# A minibinder interface with a Bacteroidota AAA domain-containing protein

The target is an AAA domain-containing protein from Bacteroidota.

Target sequence: MAKIISIANQKGGVGKTTTTINLGASLATLENKVLIIDNDPQANASSGIGLDIKKIKTGIYECLIDDVNPGNIILNTEIENLDIIPSHIDLVGAEIELLNMPNRDKMLRKVIDKIPNEYDFILIDCSPSLGLLTVNALSASLSLTFLWIMVSNTIC

Starting binder sequence: SPQRALDDALVEEFFTEYRAKKRQGITDDEGNAFFDRFLDENRSKLDPMLTKRLLAAHLSIAK

Predicted starting complex, target first:
Amino acid sequence: MAKIISIANQKGGVGKTTTTINLGASLATLENKVLIIDNDPQANASSGIGLDIKKIKTGIYECLIDDVNPGNIILNTEIENLDIIPSHIDLVGAEIELLNMPNRDKMLRKVIDKIPNEYDFILIDCSPSLGLLTVNALSASLSLTFLWIMVSNTIC
Amino acid sequence: SPQRALDDALVEEFFTEYRAKKRQGITDDEGNAFFDRFLDENRSKLDPMLTKRLLAAHLSIAK
């Protein structure tokens, strides 16, 4: 079973995304299979890992809203053992669309349950806001065995 | 570089000590406490990248 870790920090997205990418890369270097889920409409983790976000047509939004199978959209990165589910700006709309769903706070957990069972770690790069996207990330982490790690200002 | 060699040595020290503690049957809480103490004891040597390398080592051993 993959360890699911949500990455959030108090200063917004810059330190958060650098932490997600560098932690993911470090775990991959230690021969772990790692999946990053970019759960931020700004797509900073997607662009930071080297993806051309203008060319991304399908990402975490379609998994959450349109029931697209996440296994069909996982991308390899240039880093061995590190894969990503990317984000695109359409994720902005998910906050509103999720409000109308009966299991609105558990949709990301359902997506993760469909992910191939080959990863040692799943890292979720959270939205800087405390909306439904962040609630979904925290709910998915709390429902599985995880180590919650907040990167403090003193560590960064 | 000399700095990279020092960083590598610190990560190896962490691996060695944590693996020994895991073989002794420590709990997850005890492992996290060891990680926090290790960071605190070596704070003058840390930078953001080295800290993330130590966190990755911690998570990899704990799994």

All structures and binding effects described here are predicted by computation, and none has been measured in the laboratory.

## The contact face of helix 3

The first mutant swaps T to Y at position 51 in helix 3 of the binder, where the threonine rests against target I155. The swap is expected to reduce affinity. No reliable bound arrangement emerges, so the cause is uncertain, though an aromatic ring may be too bulky for the space that threonine occupies.

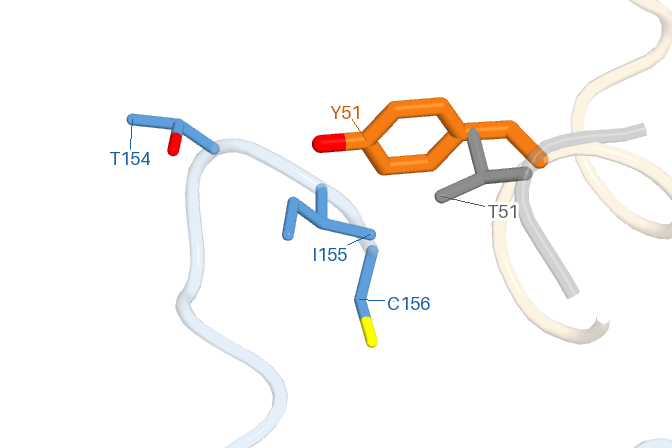
T to Y at position 51, overlaid on the parent pose, with the old side chain in gray, the new one in orange and target T154, I155 and C156 in blue. Here and below, any dashes link polar atoms that lie close in one sampled model; the text counts only contacts that most of the models share.

The next mutant combines K to R at position 52 with L to K at position 55. In the parent sequence, K52 touches target T19 and L55 touches target L23. The predicted effect is negative, and the binder cannot be placed with confidence. Putting a charge at a leucine-to-leucine contact is a plausible cost, but the two swaps cannot be judged separately.

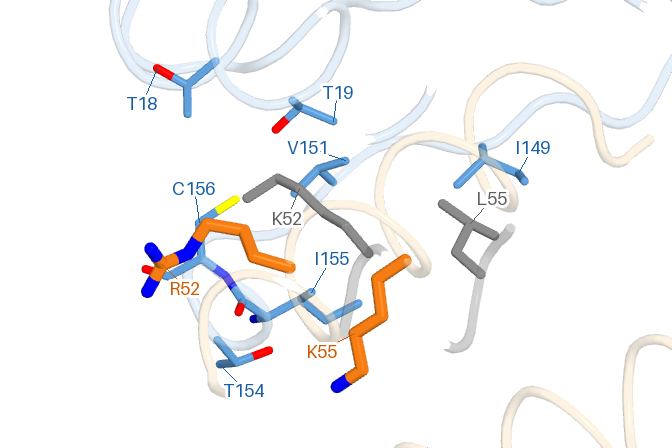
K to R at position 52 and L to K at position 55, overlaid on the parent pose near target T18, T19, V151 and I155.

Binder S60, late in helix 3, forms a hydrogen bond with N32 in a target loop. With S to V at position 60, the design is predicted to bind worse. Its contacts are uncertain, but valine has no hydroxyl, so loss of the polar interaction is a likely explanation.

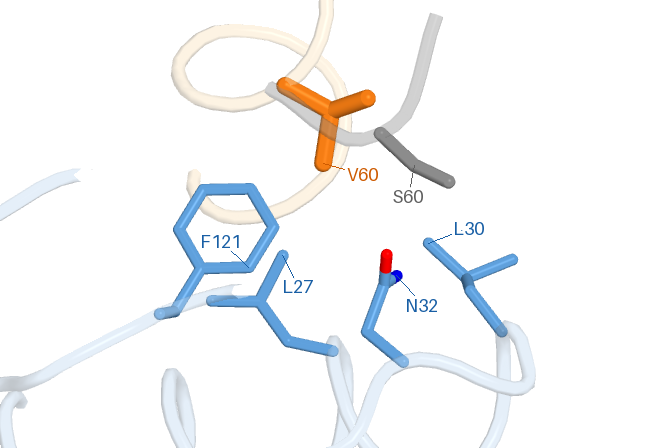
S to V at position 60, with target L27, L30, N32 and F121.

A to G at position 56 removes the methyl group that helix 3 sets against target S26 and L27. This is computed to be unfavorable, with no well-defined complex. Glycine probably gives up a close contact and also makes the helix more flexible.

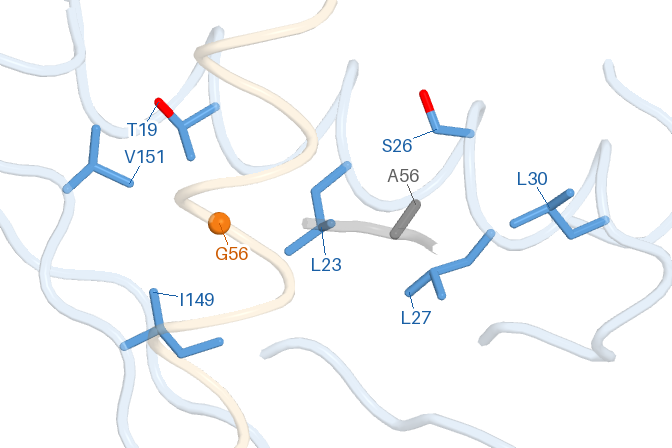
A to G at position 56, superimposed on the parent pose beside target L23, S26 and L27.

## Helices 1 and 2

Binder R43 lies in helix 2 and has no lasting contact with the target. R to K at position 43, which keeps the positive charge, is predicted to be deleterious. The binding geometry is again unresolved, and the contacts offer no explanation.

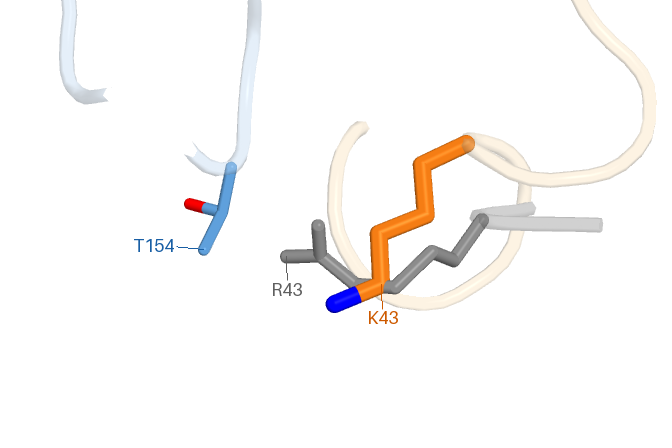
R to K at position 43, overlaid on the parent pose with target T154.

In helix 1, F to M at position 15 replaces a ring that leans on target L30. The swap is expected to enhance affinity greatly, and this mutant becomes the parent sequence. M15 meets the same leucine, while binder L59 loses its contact with target L27. These contacts alone do not explain so large a gain. Possibly the flexible methionine adapts to the leucine better than a rigid ring does, letting the binder settle more comfortably against the target helix.

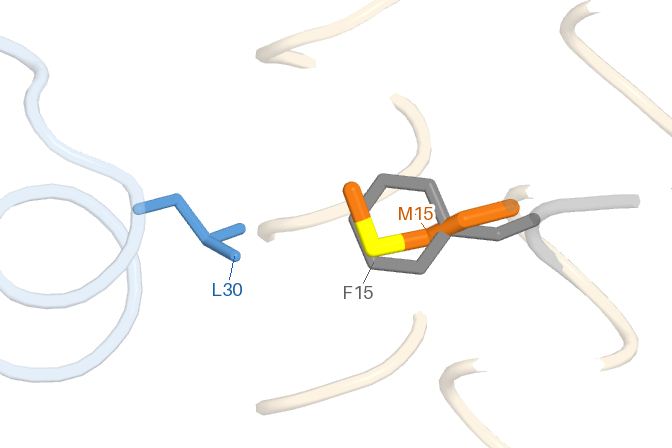
F to M at position 15, beside target L30.

## Helix 3 and the binder loops

Two swaps early in helix 3 come together, P to Y at position 48 and K to H at position 52. P48 only grazes target I155 and C156, and K52 lies against target T19. Relative to the new parent sequence, the pair is computed to be unfavorable. Y48 contacts target I155, while H52 forms a hydrogen bond with target T19 and touches T19, N22 and I155. The added contacts do not account for the result; one possibility is that removing proline disturbs the start of the helix.

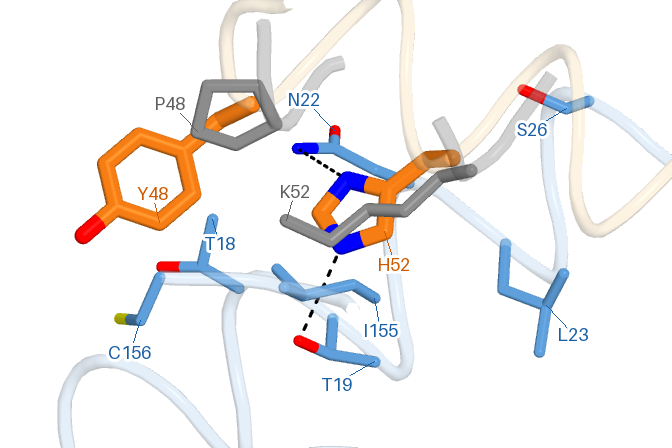
P to Y at position 48 and K to H at position 52, with target T19, N22, I155 and C156.

L to I at position 55 moves the branch point of a side chain that now bridges target L23 and M150. The predicted effect is strongly negative. I55 keeps the contact with L23 but no longer reaches M150. Branching next to the backbone probably suits both this space and the helix less well, even though the residue stays hydrophobic.

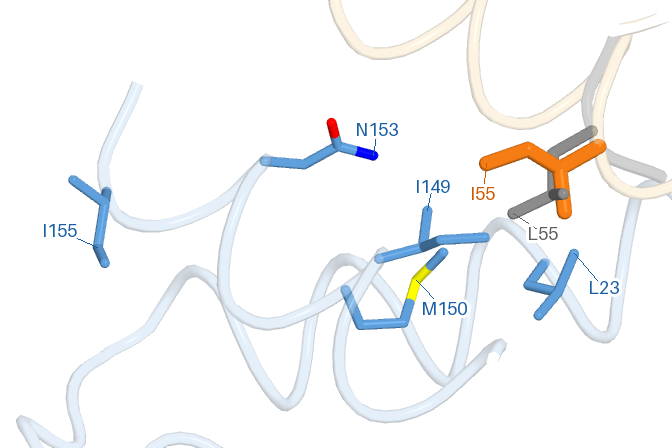
L to I at position 55, with target L23, I149 and M150.

The same bridge between target L23 and M150 is altered by L to M at position 55. This mutant is predicted to bind worse. M55 leaves both partners for target W148, and binder K52 picks up a contact with target N22. Together with the isoleucine result, this suggests that the site prefers the particular shape of leucine.

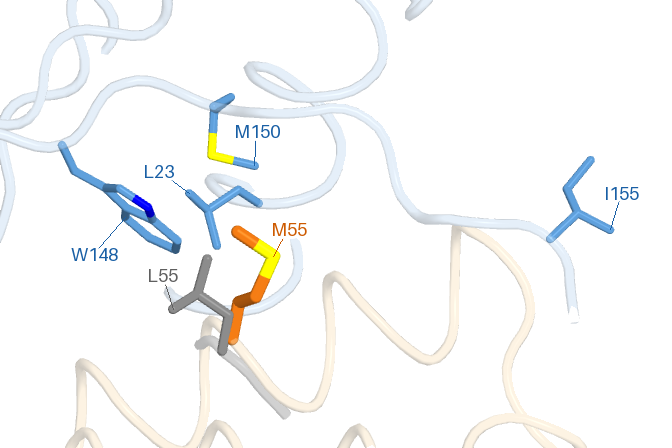
L to M at position 55, with target L23, W148 and M150.

I to A at position 26 shortens a binder loop residue that has no persistent partner on the target. It is expected to reduce affinity. A26 has no such partner either, so the effect may be indirect, perhaps acting through the binder's own fold.

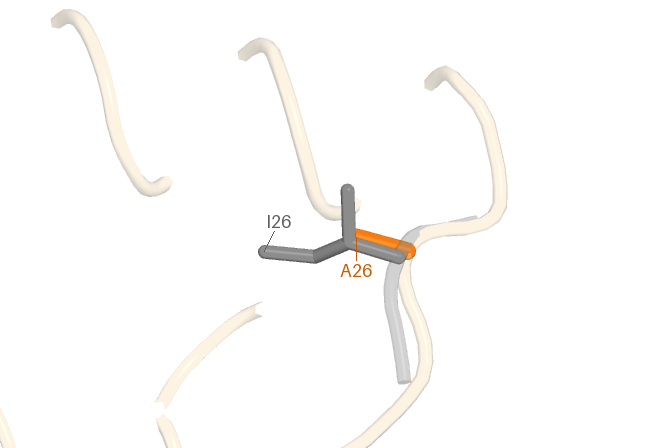
I to A at position 26, with no target residue near enough to be drawn.

Back in helix 3, L59 nestles among target I5 and F121, both in strands, and the helical L23. L to F at position 59 is predicted to be highly deleterious. F59 touches the same residues, so no lost partner explains the outcome. The larger, flat ring may simply fit this hydrophobic patch poorly.

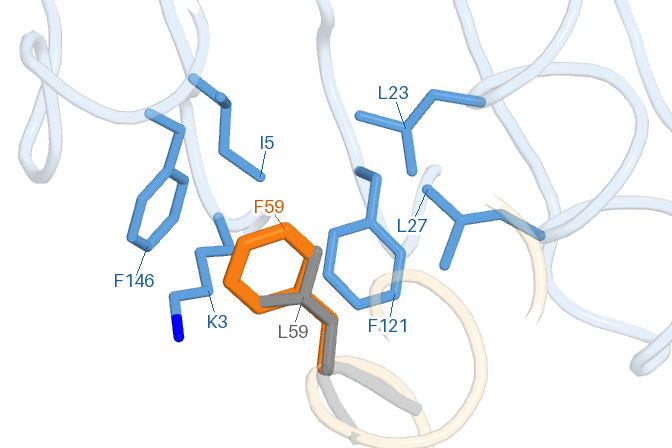
L to F at position 59, among target I5, L23, L27 and F121.

The next mutant pairs D to S at position 47, a loop site without a stable target contact, with K to Y at position 52, where lysine touches target T19. The predicted effect is positive, and both swaps join M15 in the parent sequence. Y52 forms a hydrogen bond with target T19 and lies against T19 and N22. S47 makes no steady contact, and binder T51 loses its contact with target I155. Tyrosine may suit these uncharged polar residues better than lysine does, but removal of the aspartate could also contribute.

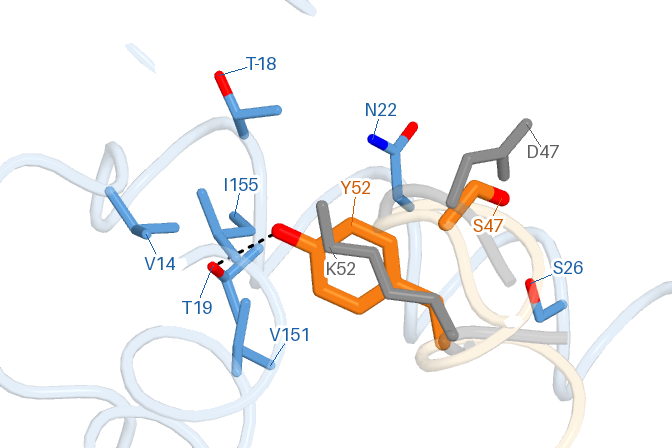
D to S at position 47 and K to Y at position 52, with target T18, T19 and N22.

## Side chains along the target helices

A to L at position 56 enlarges the side chain facing target S26 and L27. The mutant is predicted to bind far worse than the parent sequence. No dependable placement is found, which would be consistent with a gap between the helices too narrow for leucine.

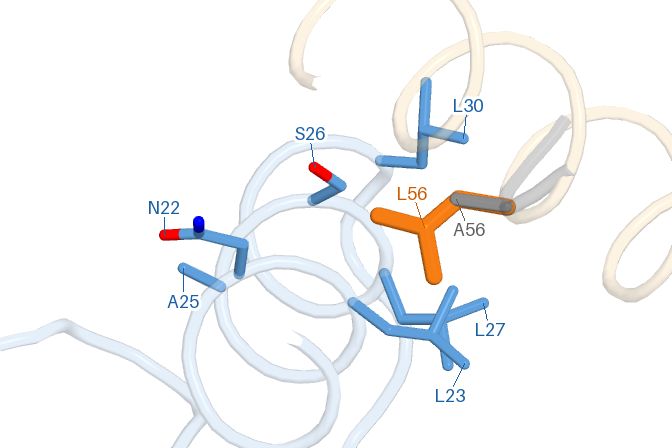
A to L at position 56, overlaid on the parent pose near target L23, S26 and L27.

R to S at position 53 is combined with L to R at position 59. R53 merely brushes target S26, whereas L59 sits among target I5, L23 and F121. The combination is computed to be very unfavorable and yields no trustworthy complex. Burying a charged arginine in that nonpolar patch is the likelier cause, although the swap at position 53 may share the cost.

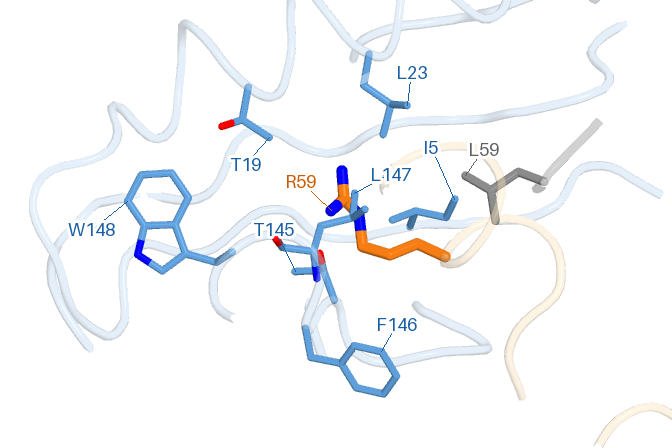
L to R at position 59, superimposed on the parent pose with target I5, L23, F146 and W148.

Another mutant carries F to L at position 35, in helix 2, and Y to S at position 52. F35 rests on target M150, and Y52 contacts target T19 and N22, with a hydrogen bond to the former. The pair is predicted to be roughly neutral, and the parent sequence is retained. L35 only skims M150, while S52 keeps N22 but loses T19. The tyrosine and its hydrogen bond thus appear dispensable here, unless the two swaps offset each other.

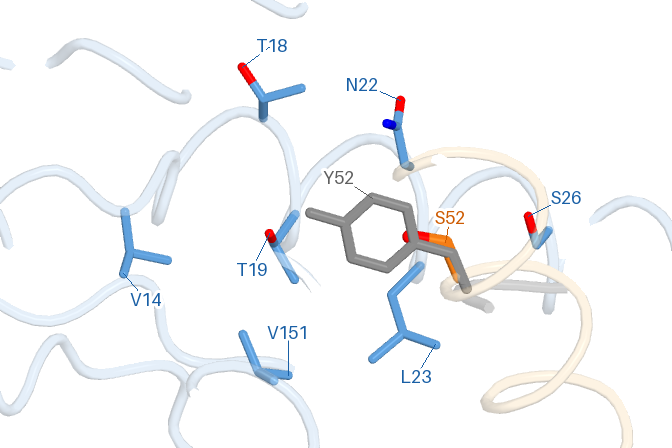
Y to S at position 52, with target T18, T19 and N22.

A to I at position 56 places a branched side chain where alanine meets target S26 and L27. This is expected to reduce affinity sharply, and the bound geometry is left undetermined. As with leucine, the extra bulk probably holds the helices apart.

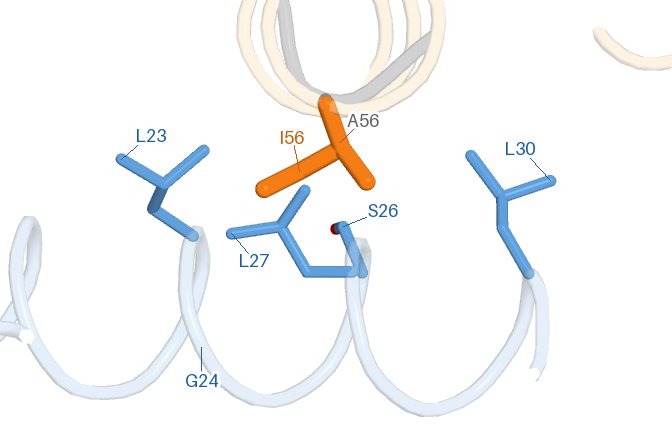
A to I at position 56, overlaid on the parent pose beside target L23, S26, L27 and L30.

R to A at position 53 and A to K at position 56 together change a glancing contact with target S26 and a close one with target S26 and L27. Their predicted effect is strongly negative, with no credible docked structure. Neither swap is isolated, but a poor fit for the long, charged lysine would agree with the other enlargements at position 56.

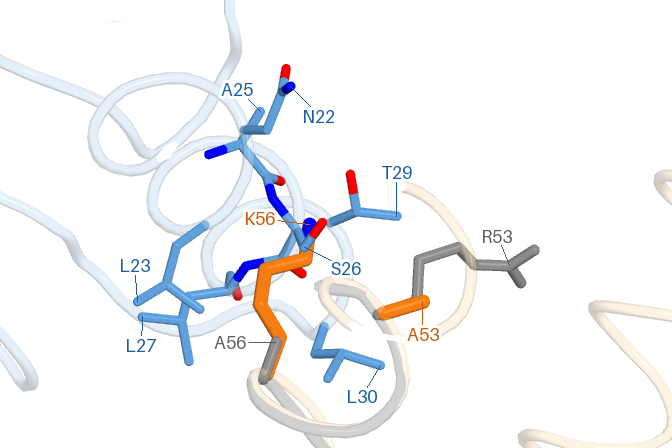
R to A at position 53 and A to K at position 56, overlaid on the parent pose near target N22, S26 and L27.

M to I at position 49 accompanies Y to L at position 52. Both original residues touch target N22, and Y52 also contacts target T19 and forms a hydrogen bond with it. This mutant is predicted to bind worse. I49 still meets N22, whereas L52 touches target T19 and I155, giving up N22 and the hydrogen bond. Since the serine mutant also lacks that bond, its loss is an incomplete explanation. A wholly nonpolar residue may suit this polar site poorly, or isoleucine may be less favorable in the helix.

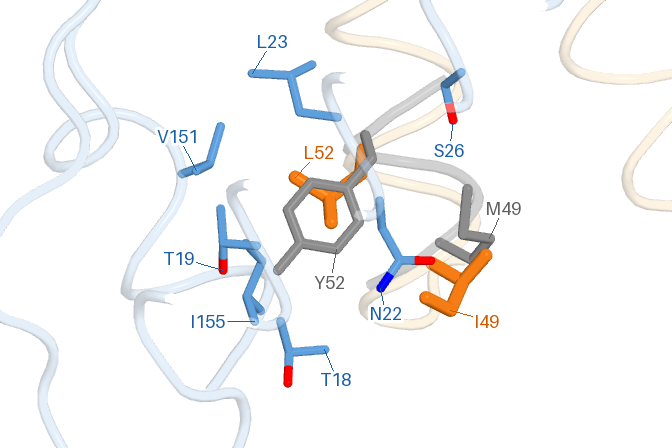
M to I at position 49 and Y to L at position 52, with target T19, N22 and I155.

## The interface as a whole

The best design overall carries F to M at position 15, D to S at position 47 and K to Y at position 52. It is predicted to bind far better than the starting binder, and its interface is modelled with confidence.

Final binder sequence: SPQRALDDALVEEFMTEYRAKKRQGITDDEGNAFFDRFLDENRSKLSPMLTYRLLAAHLSIAK

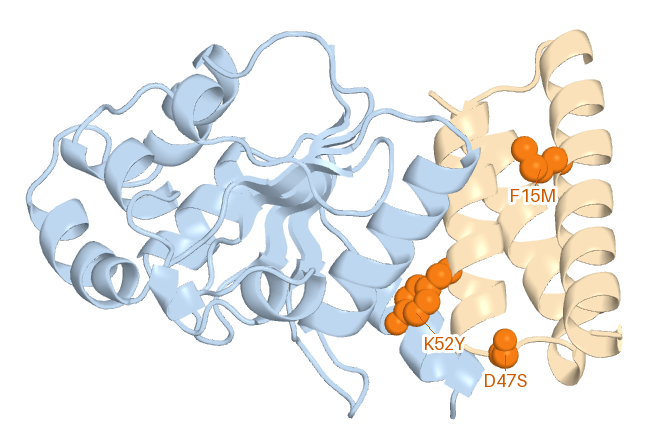
The whole final complex, with the target in pale blue, the binder in pale orange and the side chains that differ from the start as orange spheres.

The predictions favor an interface carried by helix 3, with closely fitted nonpolar side chains at its center: leucine at position 55 against target L23, alanine at 56 against target S26 and L27, and leucine at 59 among target I5, L23 and F121. In helix 1, they strongly favor methionine over phenylalanine at position 15, opposite target L30. Binder F35 and M49 add contacts with target M150 and N22, respectively, though neither is varied alone.

Toward the ends of helix 3, the predictions lean toward polar groups. Serine is preferred to valine at position 60, where it joins binder K63 in hydrogen bonding to target N32. Tyrosine at 52, facing target T19 and N22, is favored in combination with binder S47, and serine there is tolerated alongside binder L35. The predictions argue against glycine or bulky residues at 56, against reshaping the leucines at 55 and 59, and against tyrosine at 51. On the weaker evidence of paired swaps, they also disfavor positive charge at 55, 56 and 59.